# Tuning an antibody against a dihydroorotate dehydrogenase, change by change

Our target is an alphaproteobacterial protein annotated as dihydroorotate dehydrogenase, and we may be looking at just one domain of it. The site spans helices, strands and loops, mixing charged and aromatic side chains.

Here is the target: MQGVCLIYTCWPNADTAGQAAARVVEEGLCACANILPGMTSVYRWQGEIETGQECVALFKTSIAGAPALRERLLALHPHDEPAILALPVDASASSASFLDWVVAHSAGS

Here is our starting antibody Fv: VH: EVQLQQSGAELVKPGASVKLSCTASGFTFTSPIVHWVKQRPEQGLEWIGRINTKKGDTRYDPKFQGKATITADTSSNSAYLQVSSLTSEDTAVYYCARVVRPPRPWDYWGQGTSVTVSS VL: DIQMTQTTSSLSASLGDRVTISCRASQDVYSDVNWYQQKPDGTVKLLIYYADNLESGVPSRFSGSGSGTDYSLTISNLEQEDVATYFCQQKDEGRYTFGGGTKLEIK

Predicted starting complex, target first:
């Protein structure tokens, strides 16, 4: 059984996240994406704590397909250095049929 | 104090090449990407390409493929744009730009370098 | 390639006016549109990013709006320092395109 990962990403807004999600799903690079608007980022910049309003998108794809998805998301993302983090999924603790569905609809299938 | 310092104005002949510089100072940039932009007189802005100064990989707009070469020198915090086989169409002001504060786009621009190609 | 069109290349207005500069994309750009100000001396500054976010240090009389293919930069209460050329920008597929610019003058 091939592995699945969840790709955690941050976007400036839901429009940019939605465009990227539609393109990568249509291209078969991931099975689906969840877009979570209304995220407040908190970070340190030049000694100060700053906040920003952003959007989270979560992509479900195979571990084998994740590098191709990452490269595609980098090309679509408005930021030069976007947050793109791969989180492996524990297959034994997950719905097996859903993992199979994700794998079948990833890696360009 | 953040600065992108570009090299001085150039007057060059057709057929020659010119190499322009963009040097960062004043703080550590969060993005290693340096972008180059061309602005012809009375015209808009054109993206030429960019370089990742840590990895060395480049990307160009198709219109500048083979015309422009972007390089970098991390020891001097500099990026370079070489424009070859100069013609009157290359007469322009050339800018460099970078992202300093995520999640911004290009929030810092150099002052521009004027290149005049004349016979 | 996505084209960004600013149909108004030059605009003249009075101090205190409200002016709107338009930018149209040849296809949906999903609010990935930025606005830059180029002063007469050539200095370029970021004003608005991702359609409607105001950059730090930019006066609140500047605002951005739009979605899909149609985007606008609005300057309320025009001041002498706002004399500049204004450019929209988008990114798609790792490539960038600018509008032709709108030169703003005070009459």
């Amino acid at each position: 059984m091939q592995g699945v990962c969840l790709i955690y990403t941050c976007w400036p807004n839901a429009d940019t996240a939605g465009q990227a999600a539609a393109r990568v799903v249509e291209e078969g690079l991931c099975a689906c994406a969840n877009i979570l608007p209304g995220m407040t980022s908190v970070y340190r910049w030049q000694g100060e704590i700053e906040t920003g309003q952003e959007c989270v998108a979560l992509f479900k794809t195979s571990i084998a397909g994740a590098p191709a998805l990452r490269e595609r998301l980098l090309a679509l993302h408005p930021h030069d250095e976007p947050a793109i983090l791969a989180l492996p999924v524990d297959a034994s603790a997950s719905s097996a049929s859903f993992l199979d569905w994700v794998v079948a609809h990833s890696a360009g299938s | 104090e953040v600065q992108l310092q570009q090299s001085g104005a150039e007057l060059v002949k057709p057929g020659a090449s010119v190499k322009l510089s963009c040097t960062a100072s004043g703080f550590t940039f969060t993005s290693p990407i340096v972008h180059w932009v061309k602005q012809r007189p009375e015209q808009g802005l054109e993206w030429i390409g960019r370089i990742n100064t840590k990895k060395g990989d480049t990307r160009y707009d198709p219109k500048f493929q083979g015309k422009a070469t972007i390089t970098a020198d991390t020891s001097s915090n500099s990026a370079y744009l070489q424009v070859s086989s100069l013609t009157s169409e290359d007469t322009a002001v050339y800018y460099c730009a970078r992202v300093v504060r995520p999640p911004r786009p290009w929030d810092y621009w150099g002052q521009g370098t004027s290149v005049t190609v004349s016979s | 390639d996505i084209q960004m069109t600013q149909t108004t290349s030059s605009l003249s207005a009075s101090l205190g006016d409200r002016v709107t500069i338009s930018c149209r994309a040849s296809q949906d750009v999903y609010s990935d549109v930025n606005w830059y100000q180029q002063k007469p001396d050539g200095t370029v500054k970021l004003l608005i990013y991702y359609a409607d976010n105001l950059e730090s240090g930019v006066p609140s009389r500047f605002s951005g709006s739009g979605s899909g293919t149609d985007y606008s930069l609005t300057i309320s209460n025009l001041e002498q320092e706002d004399v500049a050329t204004y450019f929209c920008q988008q990114k798609d597929e790792g490539r960038y395109t600018f509008g032709g610019g709108t030169k703003l003058e005070i009459k």

Every structure you will meet, and every gain, loss or tie, is a computational estimate. H: and L: mark the antibody's heavy and light chains, each numbered sequentially, and residues without a prefix belong to the target. A script makes each design from the parent, our best so far. We begin with no reliable binding pose.

## 1. L:E93D

With L:E93D, binding probably deteriorates. This CDR-L3 change keeps the negative charge on a shorter side chain. Neither version docks convincingly, so contacts cannot tell us why, and we keep the starting design.

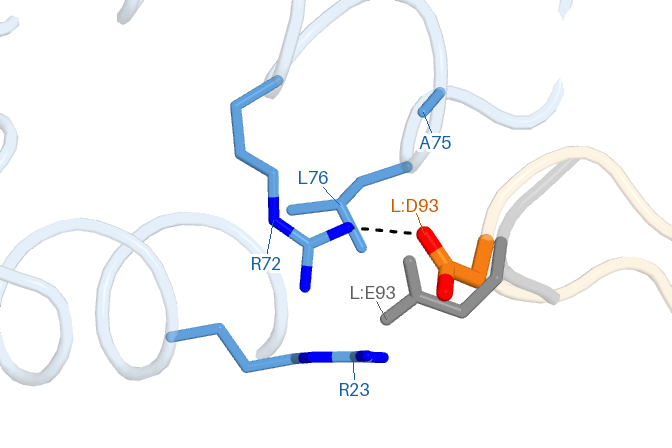
L:E93D near R23, R72, A75 and L76, with the old side chain gray, the new one orange and target residues blue. Each close-up shows one of several predicted models, with close polar atoms joined by dashes; a bond that most other predictions lack is treated as absent in the text.

## 2. H:P103K

The predicted effect of H:P103K is a large increase in binding. A credible pose now appears, with this CDR-H3 lysine lying against Y43, E54 and H79 and forming a salt bridge to E54. Lysine plausibly suits the spot because its hydrocarbon stem can rest on rings while its tip reaches the acid. This becomes our parent.

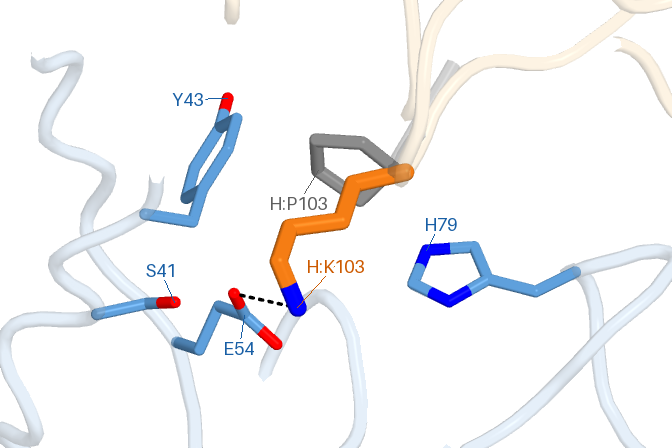
H:P103K with S41, Y43, E54 and H79.

## 3. L:G94Y

The L:G94Y variant is expected to gain affinity. Glycine only grazes A75, whereas tyrosine covers L74 and A75 and hydrogen-bonds to the A75 backbone. L:K91 also gains a bond to that backbone, although L:S31 stops packing against D15. The ring seems to seat CDR-L3 on this helix, and we carry it forward.

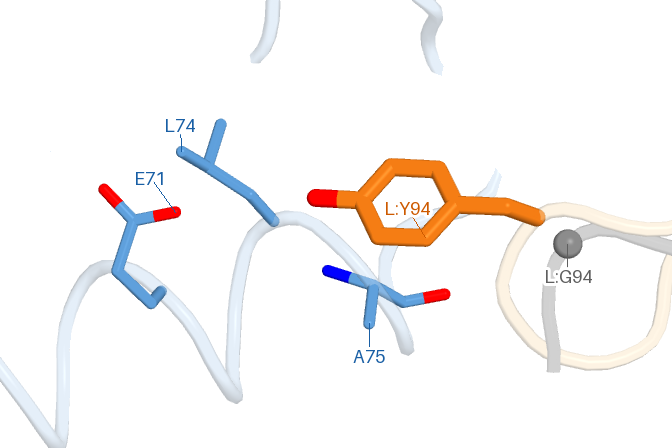
L:G94Y with E71, L74 and A75.

## 4. L:Y30D

L:Y30D is predicted to bind far more weakly than the parent. The CDR-L1 tyrosine rests on D15 and Q19, while aspartate touches T16 and Q19 and pairs with R23. Apparently a new salt bridge cannot repay the loss of a broad ring, so tyrosine stays.

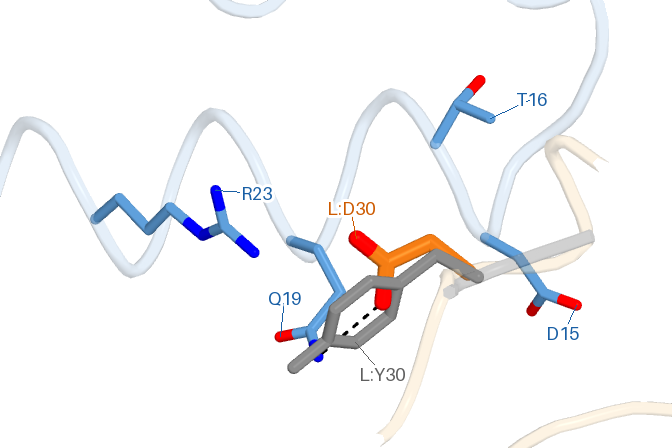
L:Y30D with D15, T16, Q19 and R23.

## 5. H:I33F + H:K54E + L:R95I

In the model, H:I33F + H:K54E + L:R95I seems inconsequential for binding. Phenylalanine packs against D80 as isoleucine does, and the other two positions make no lasting target contact before or after. L:S31 regains its packing on D15. Opposing effects could be cancelling, but we have no reason to switch parents.

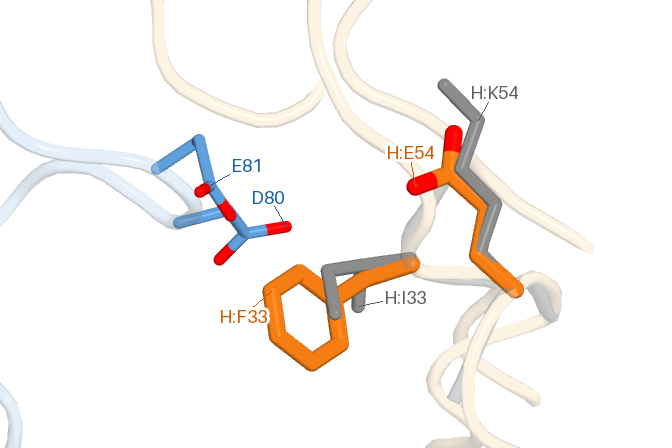
H:I33F and H:K54E, with D80 and E81.

## 6. L:E93V

As for L:E93V, the binder is predicted to end up binding worse. With a pose in hand, we can see the glutamate forming salt bridges to R23 and R72. Valine gives these up for contact with A75, and L:Y94 loses its L74 packing and its hydrogen bond. Since aspartate also fares worse, albeit in an earlier parent, length may matter along with charge. We keep glutamate.

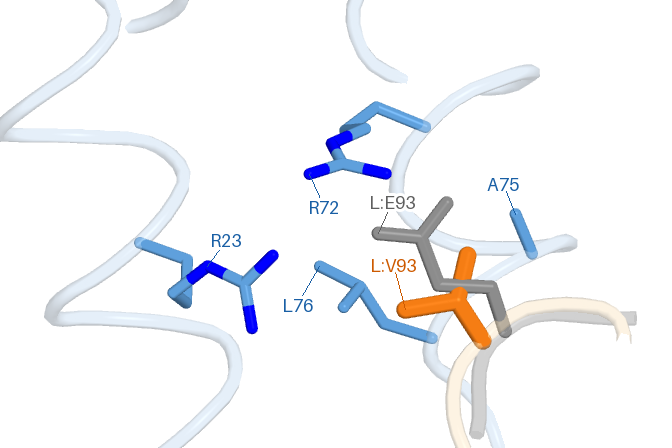
L:E93V with R23, R72, A75 and L76.

## 7. L:K91S

With L:K91S, binding probably deteriorates sharply. Lysine hydrogen-bonds to the backbone of A75 and H77, at a helix end where exposed carbonyls typically welcome a positive charge. Serine appears too short and merely brushes P78. L:D32 lets go of P78, L:Y96 loses its bond to D80, and new hydrogen bonds from H:S31 and L:E93 evidently fail to compensate. Lysine stays.

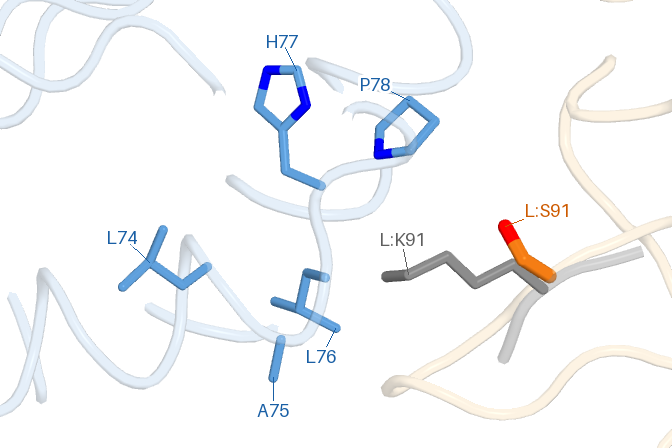
L:K91S with L74, A75, L76, H77 and P78.

## 8. H:N52D + H:R101F + L:Y94F

The computed effect of H:N52D + H:R101F + L:Y94F is a large decrease in binding. H:D52 puts a negative charge near E81, which asparagine only skims. H:F101 lies against Y43 and W45 but forfeits arginine's salt bridge to E50, and H:P102 loses contact with both rings. L:F94 keeps its packing but has no hydroxyl to bond with A75. Any of these could contribute, and we keep none.

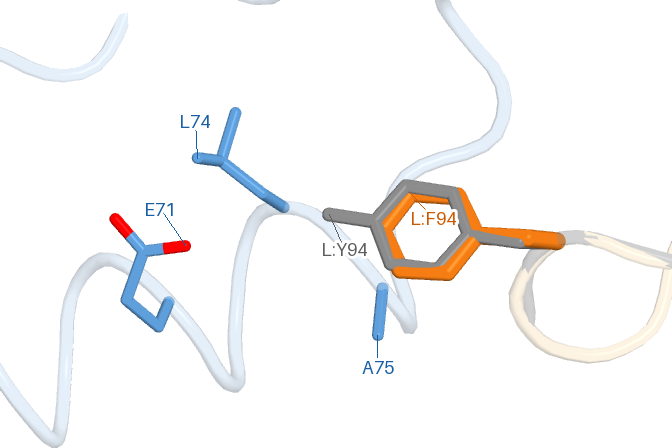
L:Y94F with E71, L74 and A75.

## 9. H:R101L

The H:R101L variant is expected to lose much of its affinity. Arginine does double duty in CDR-H3, lying against W45 while pairing with E50. Leucine hardly reaches W45 and has no charge, and H:V99 comes off D80 too. Greasiness alone seems insufficient here, so we retain arginine.

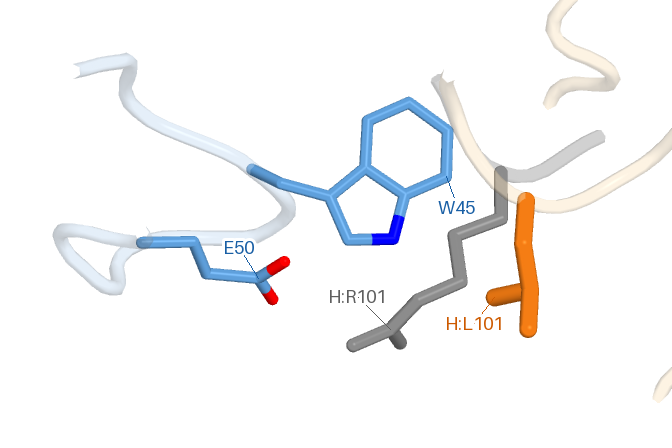
H:R101L with W45 and E50.

## 10. L:Y94I

L:Y94I is predicted to show weaker binding than the parent. Tyrosine's packing on L74 and A75 and its backbone hydrogen bond give way to no stable contact at all. The shorter, branched side chain probably cannot span the gap, and we set it aside.

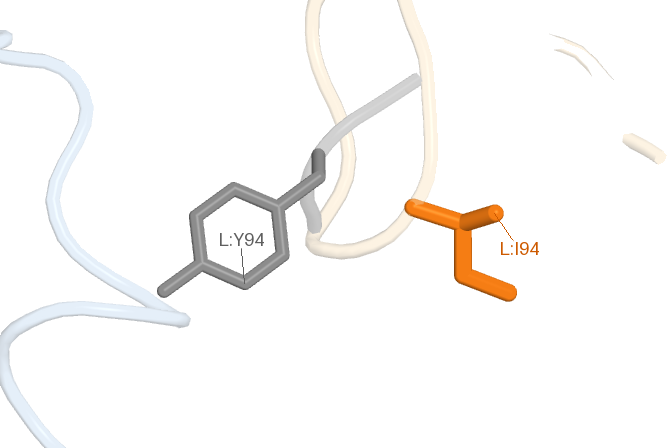
L:Y94I, with the old binder laid onto the new pose and no target residue close enough to draw.

## 11. H:K103P + L:Y30D + L:Y94H

H:K103P + L:Y30D + L:Y94H seems, by prediction, highly unfavorable to binding. We remove the lysine that pairs with E54 and the tyrosines that cover D15, Q19, L74 and A75, and no trustworthy pose remains. Earlier comparisons already count against H:P103 and L:D30, so we cannot judge the histidine separately. The parent stands.

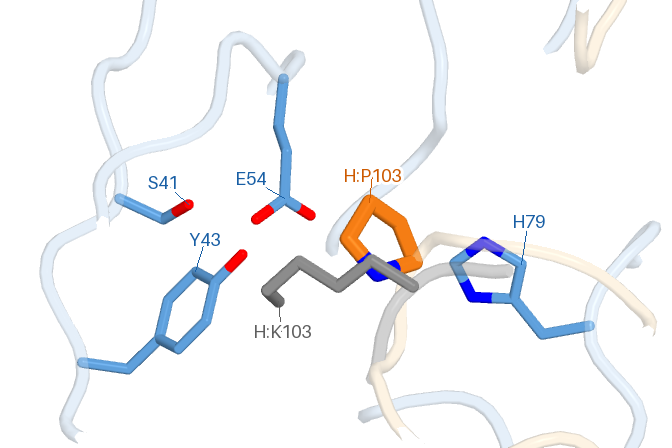
H:K103P with S41, Y43, E54 and H79.

## 12. H:I33V

As for H:I33V, the binder is modelled as binding about as well as before. Valine still packs against D80, and L:S31 again picks up packing on D15. Together with design 5, this suggests some freedom in the size of this hydrophobic CDR-H1 residue. We stay with isoleucine.

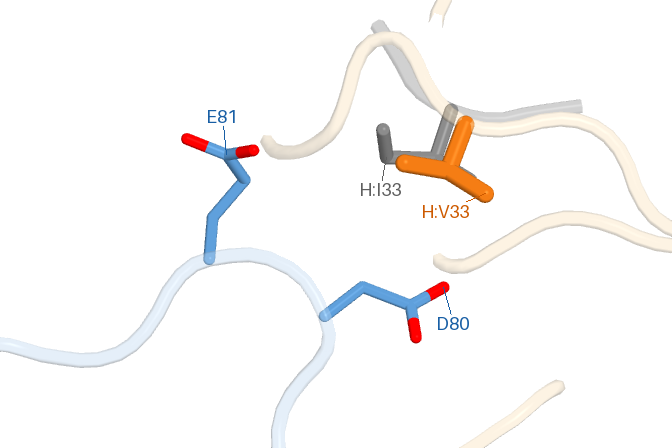
H:I33V with D80 and E81.

## 13. L:Y94R

With L:Y94R, binding probably deteriorates. Arginine has length, yet it only glances off A75, without tyrosine's L74 packing or backbone bond. Reach alone seems insufficient on this small nonpolar patch, so we keep the ring.

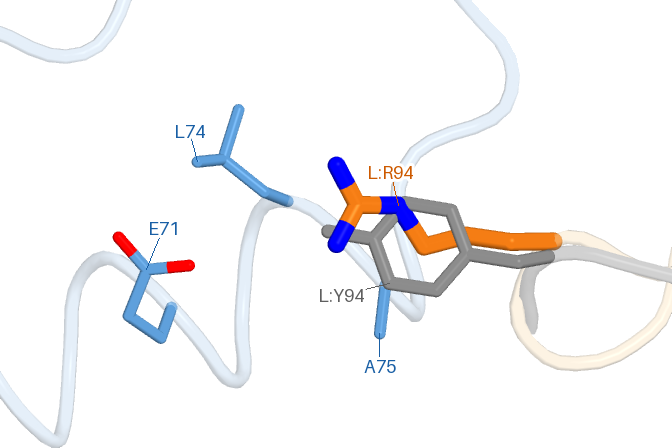
L:Y94R with E71, L74 and A75.

## 14. L:Y50R

The predicted effect of L:Y50R is a steep decrease in binding. This CDR-L2 tyrosine nestles against P12, P78 and H79, and aromatic faces generally pack well with prolines. Arginine retains only P12. L:S31 and L:Y94 also lose hydrogen bonds and L:D32 leaves P78, suggesting that the ring helps position the light chain. It stays.

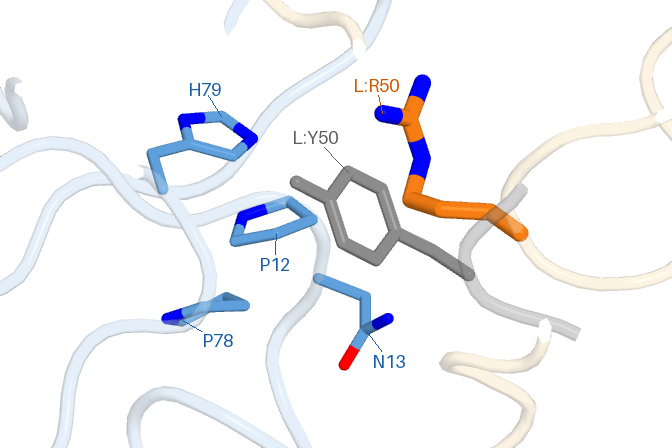
L:Y50R with P12, N13, P78 and H79.

## 15. H:F29S + H:H35K + L:D32N

The H:F29S + H:H35K + L:D32N variant is expected to gain affinity. In CDR-H1, H:K35 turns histidine's hydrogen bond with D80 into a salt bridge, while H:S29, like the phenylalanine, has no steady target contact. L:N32 still packs against P78, now without a charge. H:S31 gains packing and a hydrogen bond at D80, L:S31 packs on D15, and L:Y96 loses its D80 bond. The salt bridge is a tempting explanation, but nothing isolates it. We carry all three changes forward.

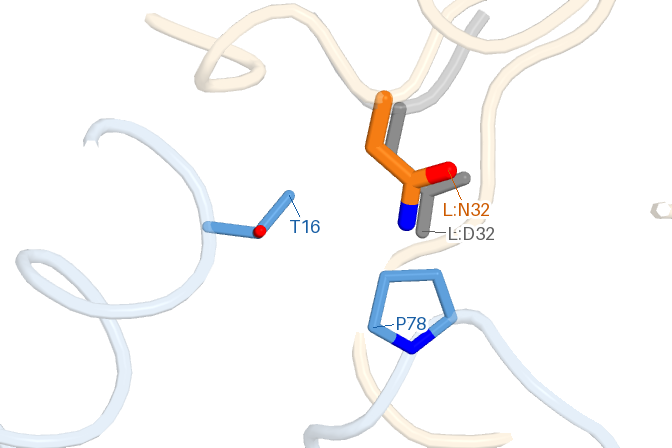
L:D32N with T16 and P78.

## 16. H:R104P

H:R104P is expected to bind far more weakly than the parent. The arginine only brushes Y43, yet with proline we lose any dependable pose. So light a contact does not explain this, though proline may distort CDR-H3 right beside H:K103. We keep arginine.

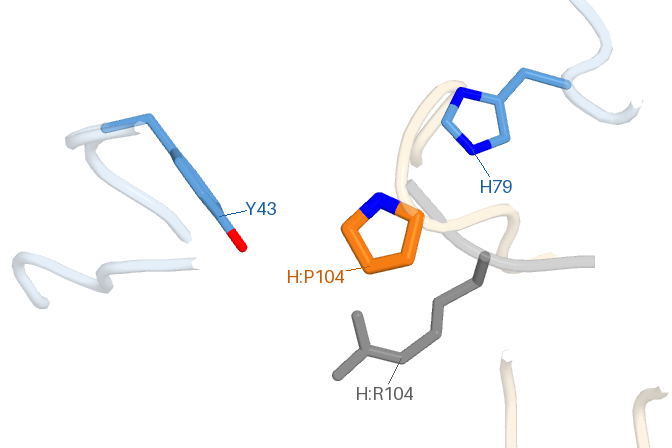
H:R104P with Y43 and H79.

## What this target wants

Our best is design 15, which carries H:F29S + H:H35K + H:P103K + L:D32N + L:G94Y. It has a confidently modelled interface and is predicted to bind far better than the start.

Here is its sequence: VH: EVQLQQSGAELVKPGASVKLSCTASGFTSTSPIVKWVKQRPEQGLEWIGRINTKKGDTRYDPKFQGKATITADTSSNSAYLQVSSLTSEDTAVYYCARVVRPKRPWDYWGQGTSVTVSS VL: DIQMTQTTSSLSASLGDRVTISCRASQDVYSNVNWYQQKPDGTVKLLIYYADNLESGVPSRFSGSGSGTDYSLTISNLEQEDVATYFCQQKDEYRYTFGGGTKLEIK

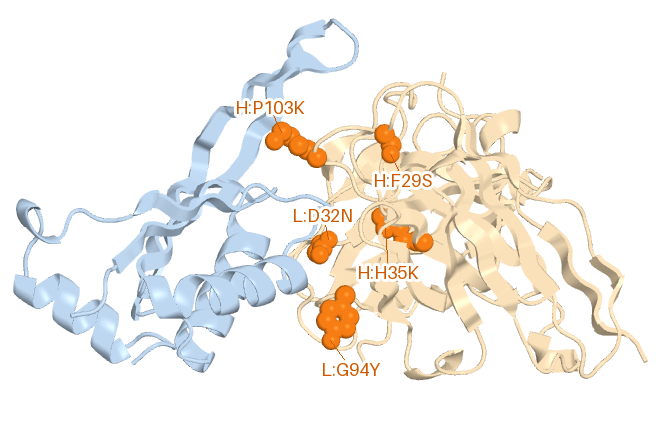
The whole final complex, with the target pale blue, the binder pale orange and side chains that differ from the start as orange spheres.

The predictions favor long, positive side chains in CDR-H3, where H:R101 meets W45 and E50, and H:K103 meets Y43, H79 and E54. They also favor lysine at L:91 for the backbone of A75 and H77, and glutamate at L:93 for R23 and R72. H:K35 pairs with D80, although its support comes only from a combined change.

Tyrosines are preferred at L:30 against D15 and Q19, at L:50 against P12, P78 and H79, and at L:94 against A75. That last ring no longer shows its hydrogen bond or L74 contact in the final model, so neither may be essential. H:33 appears tolerant of different hydrophobic residues.

Finally, the predictions argue against shortening or neutralizing H:R101, L:K91 or L:E93, trading those tyrosines for charged or aliphatic residues, and placing proline at H:103 or H:104.